# Substitutions in a minibinder against a Bacillales N-acetyltransferase

The target was an N-acetyltransferase from Bacillales.

Target sequence: MTFPKLNTMRLQLVEITKKHTENYYAILSMDEVTKYYGMDPLKNKSDALGMIRSFHQNYESNRGIRWGIIISDTQEFAGTVGLNNLSLWSKKAEIGYELHPNYWNQGYITEAVEGVLNYAFDELQLFRMGAVTYPQNTASITVLEKLGFQREGLLRGYLYQNDQSYDANIFSLLKNEWKENLAEKTIESH

Starting binder sequence: SQAEIADTRRKIARTKEDIADTKDLMVIEAKRGGKEKPQDLANYGAMLAQVQRELAQLQAKLARLL

This is the structural model for those sequences.
Amino acid sequence: MTFPKLNTMRLQLVEITKKHTENYYAILSMDEVTKYYGMDPLKNKSDALGMIRSFHQNYESNRGIRWGIIISDTQEFAGTVGLNNLSLWSKKAEIGYELHPNYWNQGYITEAVEGVLNYAFDELQLFRMGAVTYPQNTASITVLEKLGFQREGLLRGYLYQNDQSYDANIFSLLKNEWKENLAEKTIESH
Amino acid sequence: SQAEIADTRRKIARTKEDIADTKDLMVIEAKRGGKEKPQDLANYGAMLAQVQRELAQLQAKLARLL
């Protein structure tokens, strides 16, 4: 089974392996990265390797796909993007991502998520893509709205972090909506 | 079932790879002279023991299925 490597204009989306352990740890050990990600910062390198093992297990069982985000020009590991709670049977998944702060505000997350959405809707034939955000995560909400996600509501007590429960926004994007968005962007670009 | 046997064999192969990966990172860490080296090695060692137990459990499961 071959991991589905993806390419975008500036990014390579690749399988995360043991060689990425230190860079992945460096990203997830930062408070500002994990603040709205639903987890505490990692405390040691073996935790990052444990997460990489979990990504491989989820991929092999069709429960998720996690890509490492590589900047094509520099070959630097910038973060991850992927599908959580993947159900090929129910034709749905949830998008999740994080990025090293040095790469914020440069359109990289939007570009990475676009690449994954194309794969999910075209190759995996999913119907629905979900996303869950902290209400205070305005940067992520902006990315989701730009990509055409629609807010469906508030899930009370859905997230757990720092020994506390938090409410979460739930968003969705349907395959037909994504295809219409692509068609509109192509027309506007020409 | 054949599907269950195939799935168990796939998990065994992945778990063996995870063991090799953990050992490789332990070798890399052992070559470093940093102050965090003993703790990093201990944490990787604990992970190695856990994954080795998982392998043993999978191998026992396969034996029962065959």
């Amino acid at each position: 089974m071959t991991f589905p490597k993806l390419n975008t204009m500036r990014l390579q989306l690749v399988e995360i392996t043991k060689k990425h352990t230190e860079n992945y740890y460096a990203i997830l050990s930062m408070d500002e990265v994990t603040k709205y990600y639903g987890m505490d910062p990692l405390k040691n390198k073996s935790d990052a390797l444990g997460m990489i093992r979990s990504f491989h297990q989820n991929y092999e069982s069709n429960r998720g796909i996690r890509w490492g985000i590589i900047i094509s020009d520099t070959q630097e590991f910038a973060g991850t993007v992927g599908l959580n709670n993947l159900s090929l049977w129910s034709k749905k998944a949830e998008i999740g991502y994080e990025l090293h702060p040095n790469y914020w505000n440069q359109g990289y997350i939007t570009e990475a998520v676009e690449g994954v959405l194309n794969y999910a809707f075209d190759e995996l034939q999913l119907f629905r893509m979900g996303a869950v955000t902290y209400p205070q995560n305005t940067a992520s909400i902006t990315v989701l709205e730009k990509l055409g996600f629609q807010r469906e509501g508030l899930l009370r007590g859905y997230l757990y972090q720092n020994d506390q429960s938090y409410d979460a926004n739930i968003f969705s994007l349907l395959k037909n909506e994504w295809k219409e968005n692509l068609a509109e962007k192509t027309i506007e670009s020409h | 079932s054949q599907a269950e046997i195939a799935d168990t064999r796939r998990k065994i192969a992945r778990t063996k790879e995870d063991i090799a990966d953990t050992k490789d990172l332990m070798v890399i860490e052992a070559k470093r002279g940093g102050k965090e080296k003993p703790q990093d090695l201990a944490n990787y060692g604990a992970m190695l023991a856990q994954v080795q137990r998982e392998l043993a459990q999978l191998q026992a499961k396969l034996a029962r299925l065959l």

All structures and outcomes below were predicted rather than measured, and real binding may differ.

## Trial 1: L25F, E29N, D40M, V51M

With L25F and E29N in helix 1 and D40M and V51M in helix 2, the design was predicted to bind far worse than the starting baseline. L25 had rested against target T21 and L49, V51 against target R53, and both acids had paired with target K45. The variant could not be placed reliably, perhaps because K45 had lost both acidic partners.

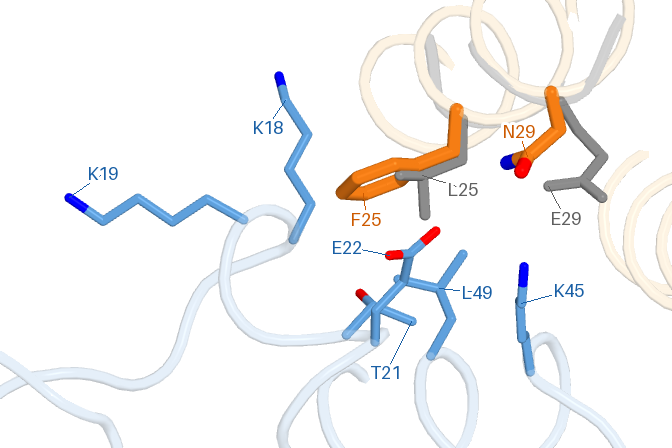
L25F and E29N on the baseline pose near target T21, K45 and L49, with old side chains gray, new ones orange and target residues blue. Here and below, any dashes link polar atoms that lie close in one sampled model; the text goes by what most predictions agree on, which may be fewer bonds.

## Trial 2: V51S, E54K

V51S and E54K, in helix 2, were expected to make a much weaker binder. Both original residues had met target R53, V51 through packing and E54 through a salt bridge. No dependable complex emerged, but serine offers less nonpolar surface, and lysine would probably repel the arginine.

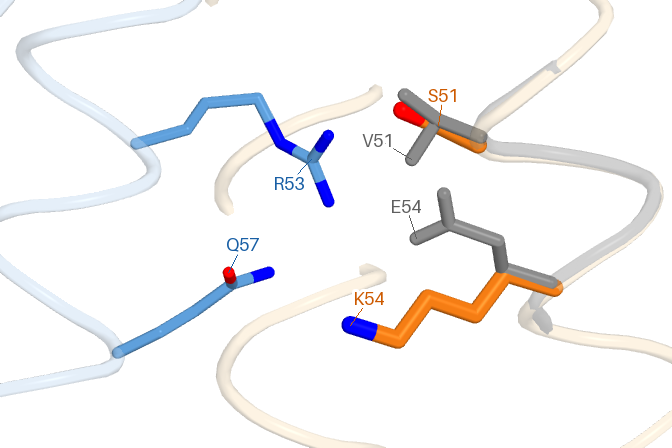
V51S and E54K on the baseline pose, beside target R53 and Q57.

## Trial 3: D18W, D21N, L25H, Y44W

Combining D18W, D21N and L25H in helix 1 with Y44W in helix 2 was predicted to be strongly deleterious. D18 and D21 had formed salt bridges with target R53 and K18, respectively, while L25 and Y44 had shared target L49. The new binding mode was uncertain, and either lost charge or disturbed packing could have been responsible.

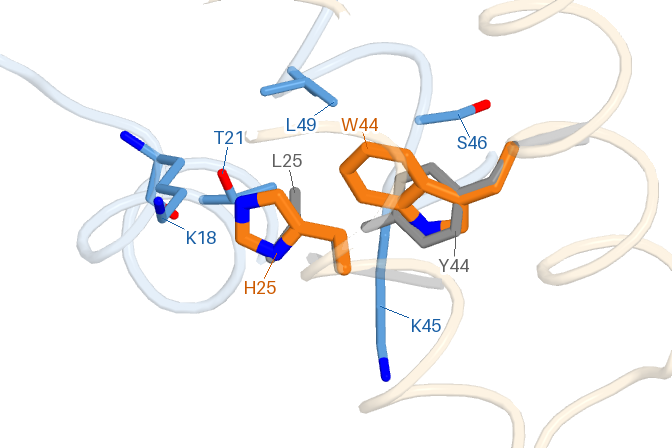
Y44W and L25H on the baseline pose, around target T21, K45, S46 and L49.

## Trial 4: R14Y, R32E, D40Y

The variant carrying R14Y, R32E and D40Y came out far behind in the prediction. In helix 1, R14 had hydrogen-bonded to target H56 and paired with target E60, and R32 had paired with target E22. D40 had bridged to target K45. None of the replacements could preserve those charge pairs, which may explain why no clear pose was found.

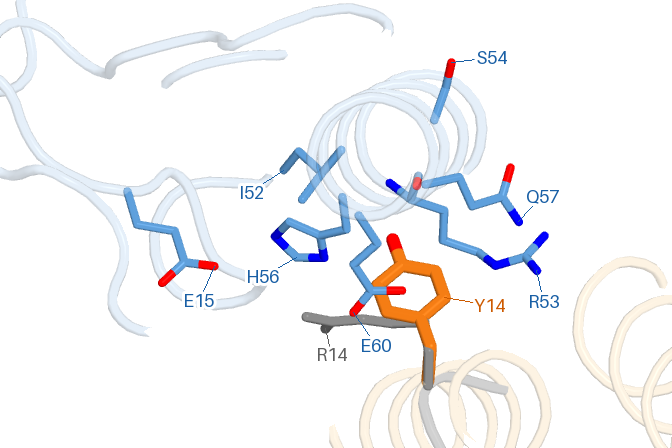
R14Y on the baseline pose, near target H56 and E60.

## Trial 5: R10S, D18E, R32S, N43H

R10S, D18E, R32S and N43H gave a design predicted to bind much worse. The serines removed salt bridges to target E60 and E22, D18E lengthened a partner of target R53, and N43H put a ring in helix 2 beside target N44. The new contacts were unresolved, though losing charge pairs at both ends of helix 1 was a plausible cause.

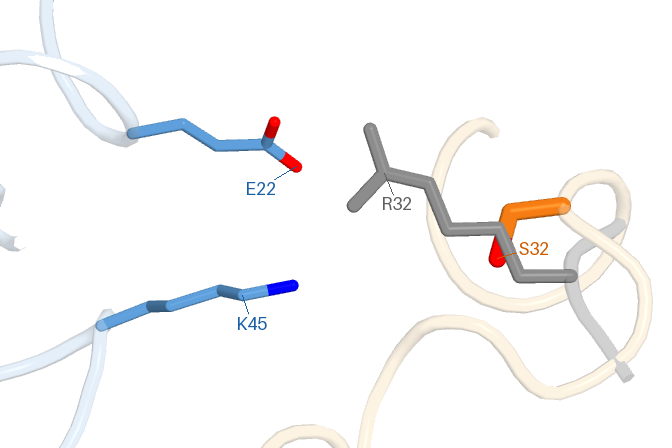
R32S on the baseline pose, with target E22 and K45.

## Trial 6: L25Y, M47H

Together, L25Y and M47H were predicted to be highly deleterious. L25 and M47 had converged on target L49 from opposite helices. The variant had no trustworthy placement, possibly because rigid rings bearing polar groups fitted this leucine less well than flexible, nonpolar chains.

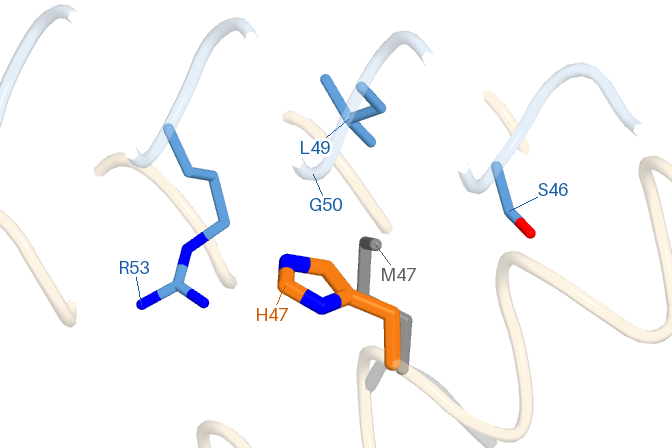
M47H on the baseline pose, near target S46, L49 and R53.

## Trial 7: D40E, N43D, M47L, V51I

The helix 2 substitutions D40E, N43D, M47L and V51I came out ahead in the prediction and formed the new baseline. L47 kept the contact with target L49 and also reached target S46. D43 and I51 still lay against target N44 and R53, respectively, while E40 packed against target K45 in place of the earlier salt bridge. Branched nonpolar side chains may have fitted the target helix more closely, but no substitution was tested alone.

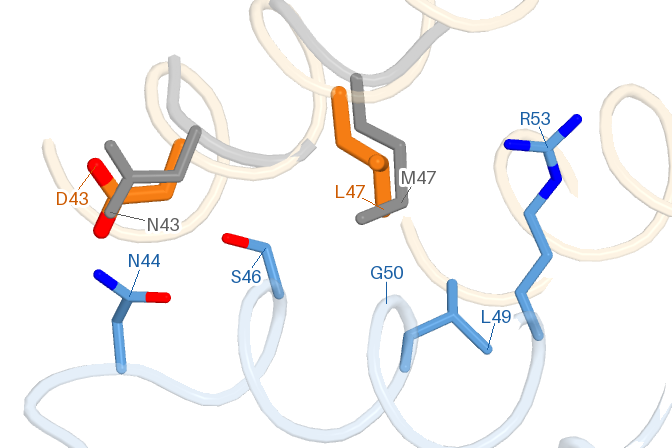
M47L and N43D, with target N44, S46 and L49.

## Trial 8: R10L, D18K, E29D

With R10L, D18K and E29D in helix 1, the design was expected to be a far weaker binder than the new baseline. The original residues had formed salt bridges with target E60, R53 and K45, respectively. Leucine removed a charge, lysine set like charges face to face, and aspartate shortened an acid's reach. Any of these could have left the binder without a settled pose.

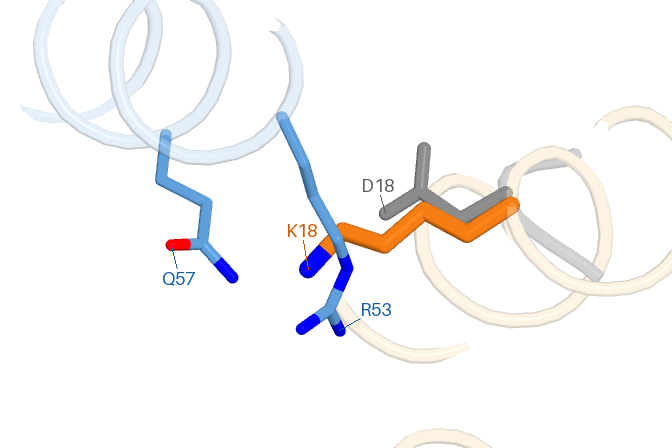
D18K on the baseline pose, beside target R53 and Q57.

## Trial 9: T22A, K37S, Q57E

T22A in helix 1, with K37S and Q57E in helix 2, was predicted to be beneficial, and all three entered the baseline. T22 had packed against target L49, which A22 only grazed. Binder positions 37 and 57 had no consistent target contact before or after. Elsewhere, binder E40 gained a hydrogen bond to the backbone of target K45, which may have helped, as the substituted residues' own contacts did not explain the gain.

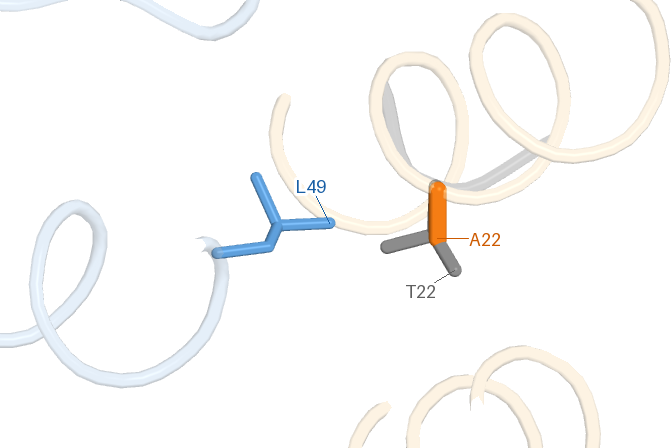
T22A, next to target L49.

## Trial 10: L25Q, D43P, E54G

L25Q, D43P and E54G left the design far behind in the prediction. L25 had supplied nonpolar contact with target T21 and L49, D43 had by now been hydrogen-bonding to target N44, and E54 had paired with target R53. No reliable complex was obtained. Besides giving up this chemistry, the variant may have had a less stable helix 2, since proline and glycine generally disfavor helices.

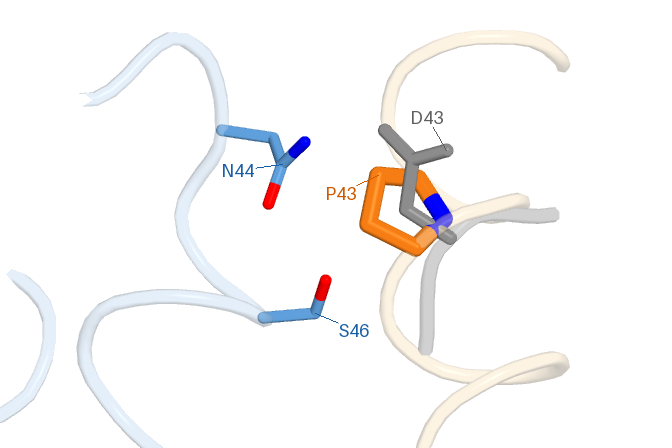
D43P on the baseline pose, near target N44 and S46.

## Trial 11: L47R, Q50I

The helix 2 variant with L47R and Q50I was predicted to bind far worse. L47 had sat against target S46 and L49, whereas Q50 had merely brushed target R53. The new pose was uncertain, but an arginine on a nonpolar contact, close to the positive R53, seemed the likelier cause.

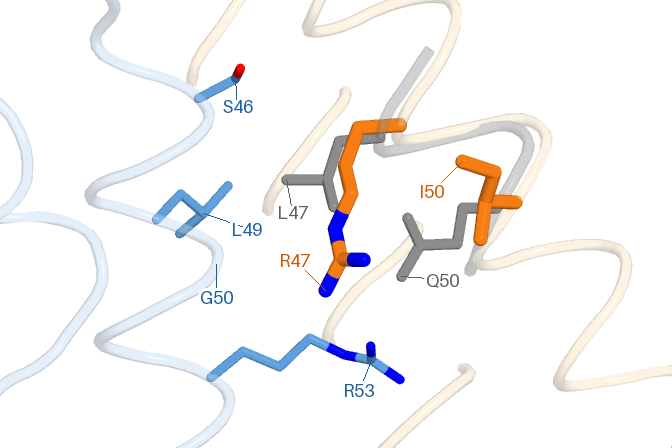
L47R and Q50I on the baseline pose, with target S46, L49 and R53.

## Trial 12: E40D, I51L

E40D and I51L were expected to yield a much weaker binder. E40 had lain against target K45 and hydrogen-bonded to its backbone, and I51 had leaned on target R53. The variant could not be positioned with confidence. Aspartate may have been too short for the backbone bond, but the starting design had tolerated D40, so leucine's different branching may also have mattered.

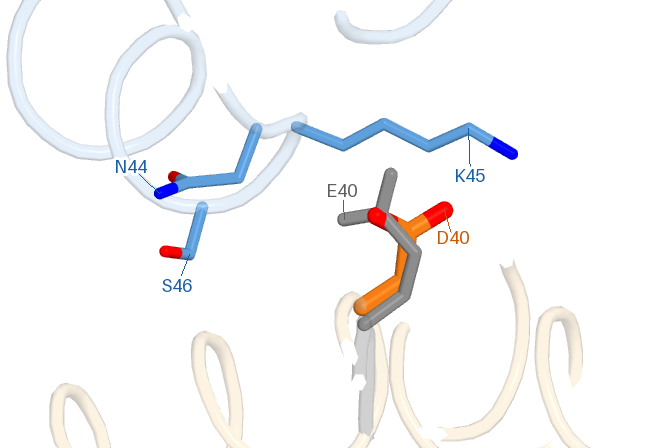
E40D on the baseline pose, beside target N44, K45 and S46.

## Trial 13: A22S, D24E, D43S

A22S, D24E and D43S were predicted to be roughly neutral and were not carried forward. In helix 1, S22 grazed target L49 as alanine had, and E24 kept the salt bridge to target K18. S43 hydrogen-bonded to target S46 instead of N44, which gained a bond from binder Q39, while binder R14 lost its packing against target E60. These small exchanges appeared to balance.

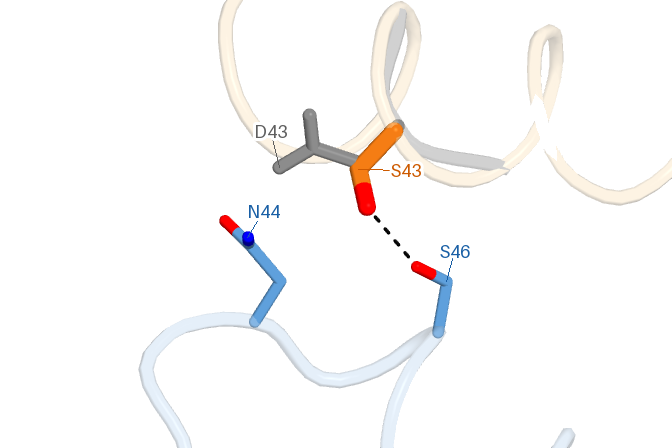
D43S, with target N44 and S46.

## Trial 14: R32K, G34S

With R32K in helix 1 and G34S in the loop, the design was predicted to bind better and became the baseline. Like the arginine, K32 paired with target E22 while sitting near the positive target K45. Neither G34 nor S34 consistently touched the target, so the contacts left this gain unexplained.

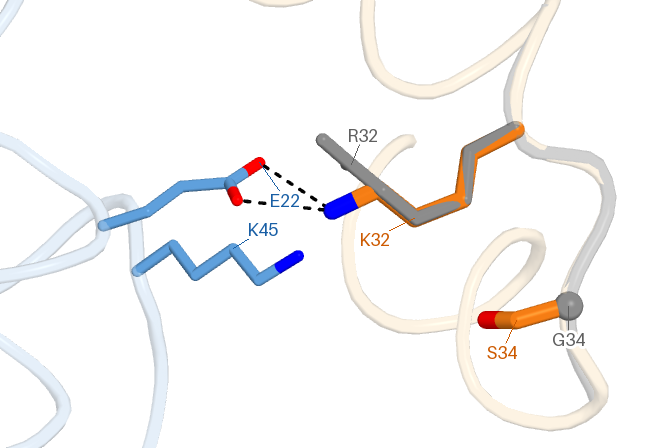
R32K and G34S, with target E22 and K45.

## Trial 15: R14L, E40Q, D43L, I51W

R14L, E40Q, D43L and I51W came out far behind in the prediction, and the baseline stood. Leucines could not reproduce the polar bonds of R14 with target H56 and E60, or of D43 with target N44. E40Q removed a negative charge beside target K45, and tryptophan may have crowded target R53. No credible pose emerged, and these effects could not be separated.

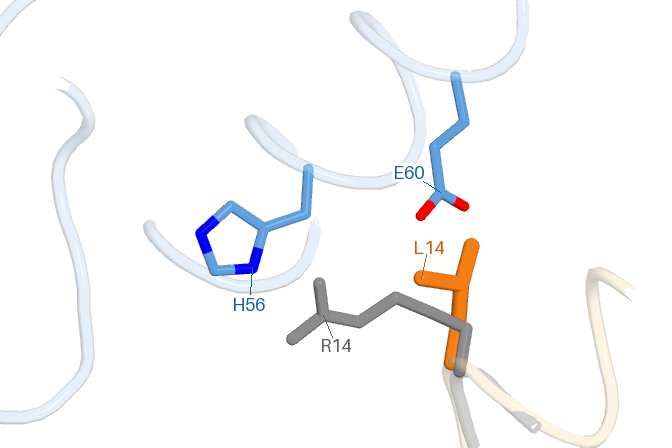
R14L on the baseline pose, near target H56 and E60.

## The best design

The trial 14 design was the best overall and was predicted to bind far better than the start. It carried T22A, R32K, G34S, K37S, D40E, N43D, M47L, V51I and Q57E.

Final binder sequence: SQAEIADTRRKIARTKEDIADAKDLMVIEAKKGSKESPQELADYGALLAQIQRELAELQAKLARLL

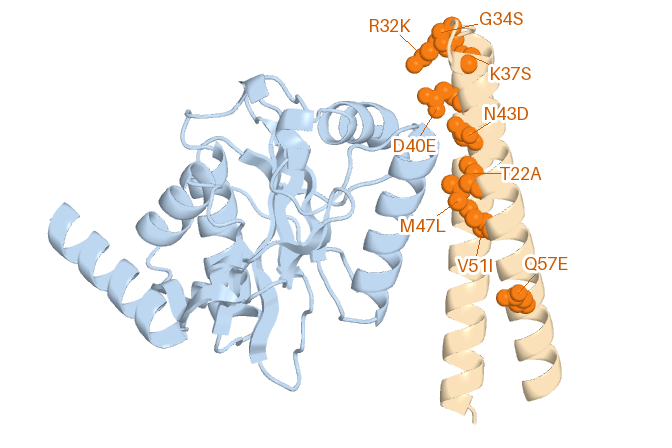
The final complex, with the target pale blue, the binder pale orange and side chains that differ from the start as orange spheres.

## What the predictions favored

The predictions favored a compact patch of binder L25, Y44 and L47 around target L49, with I51 against target R53. Complementary charges surrounded it: binder D18 and E54 for target R53, binder D21 and an acid at 24 for target K18, binder E29 for target K45, and binder K32 for target E22. At one end, binder R14 engaged target H56 and E60. At the other, binder E40 reached the backbone of target K45, and a small hydrogen-bonding residue at 43, aspartate or serine, suited target N44.

The predictions disfavored combinations that removed or reversed these charges, or put bulkier or more polar residues into the central patch. Even the conservative pair E40D and I51L was strongly disfavored. Because every trial changed several residues, these preferences are firmer for the combinations than for any single position.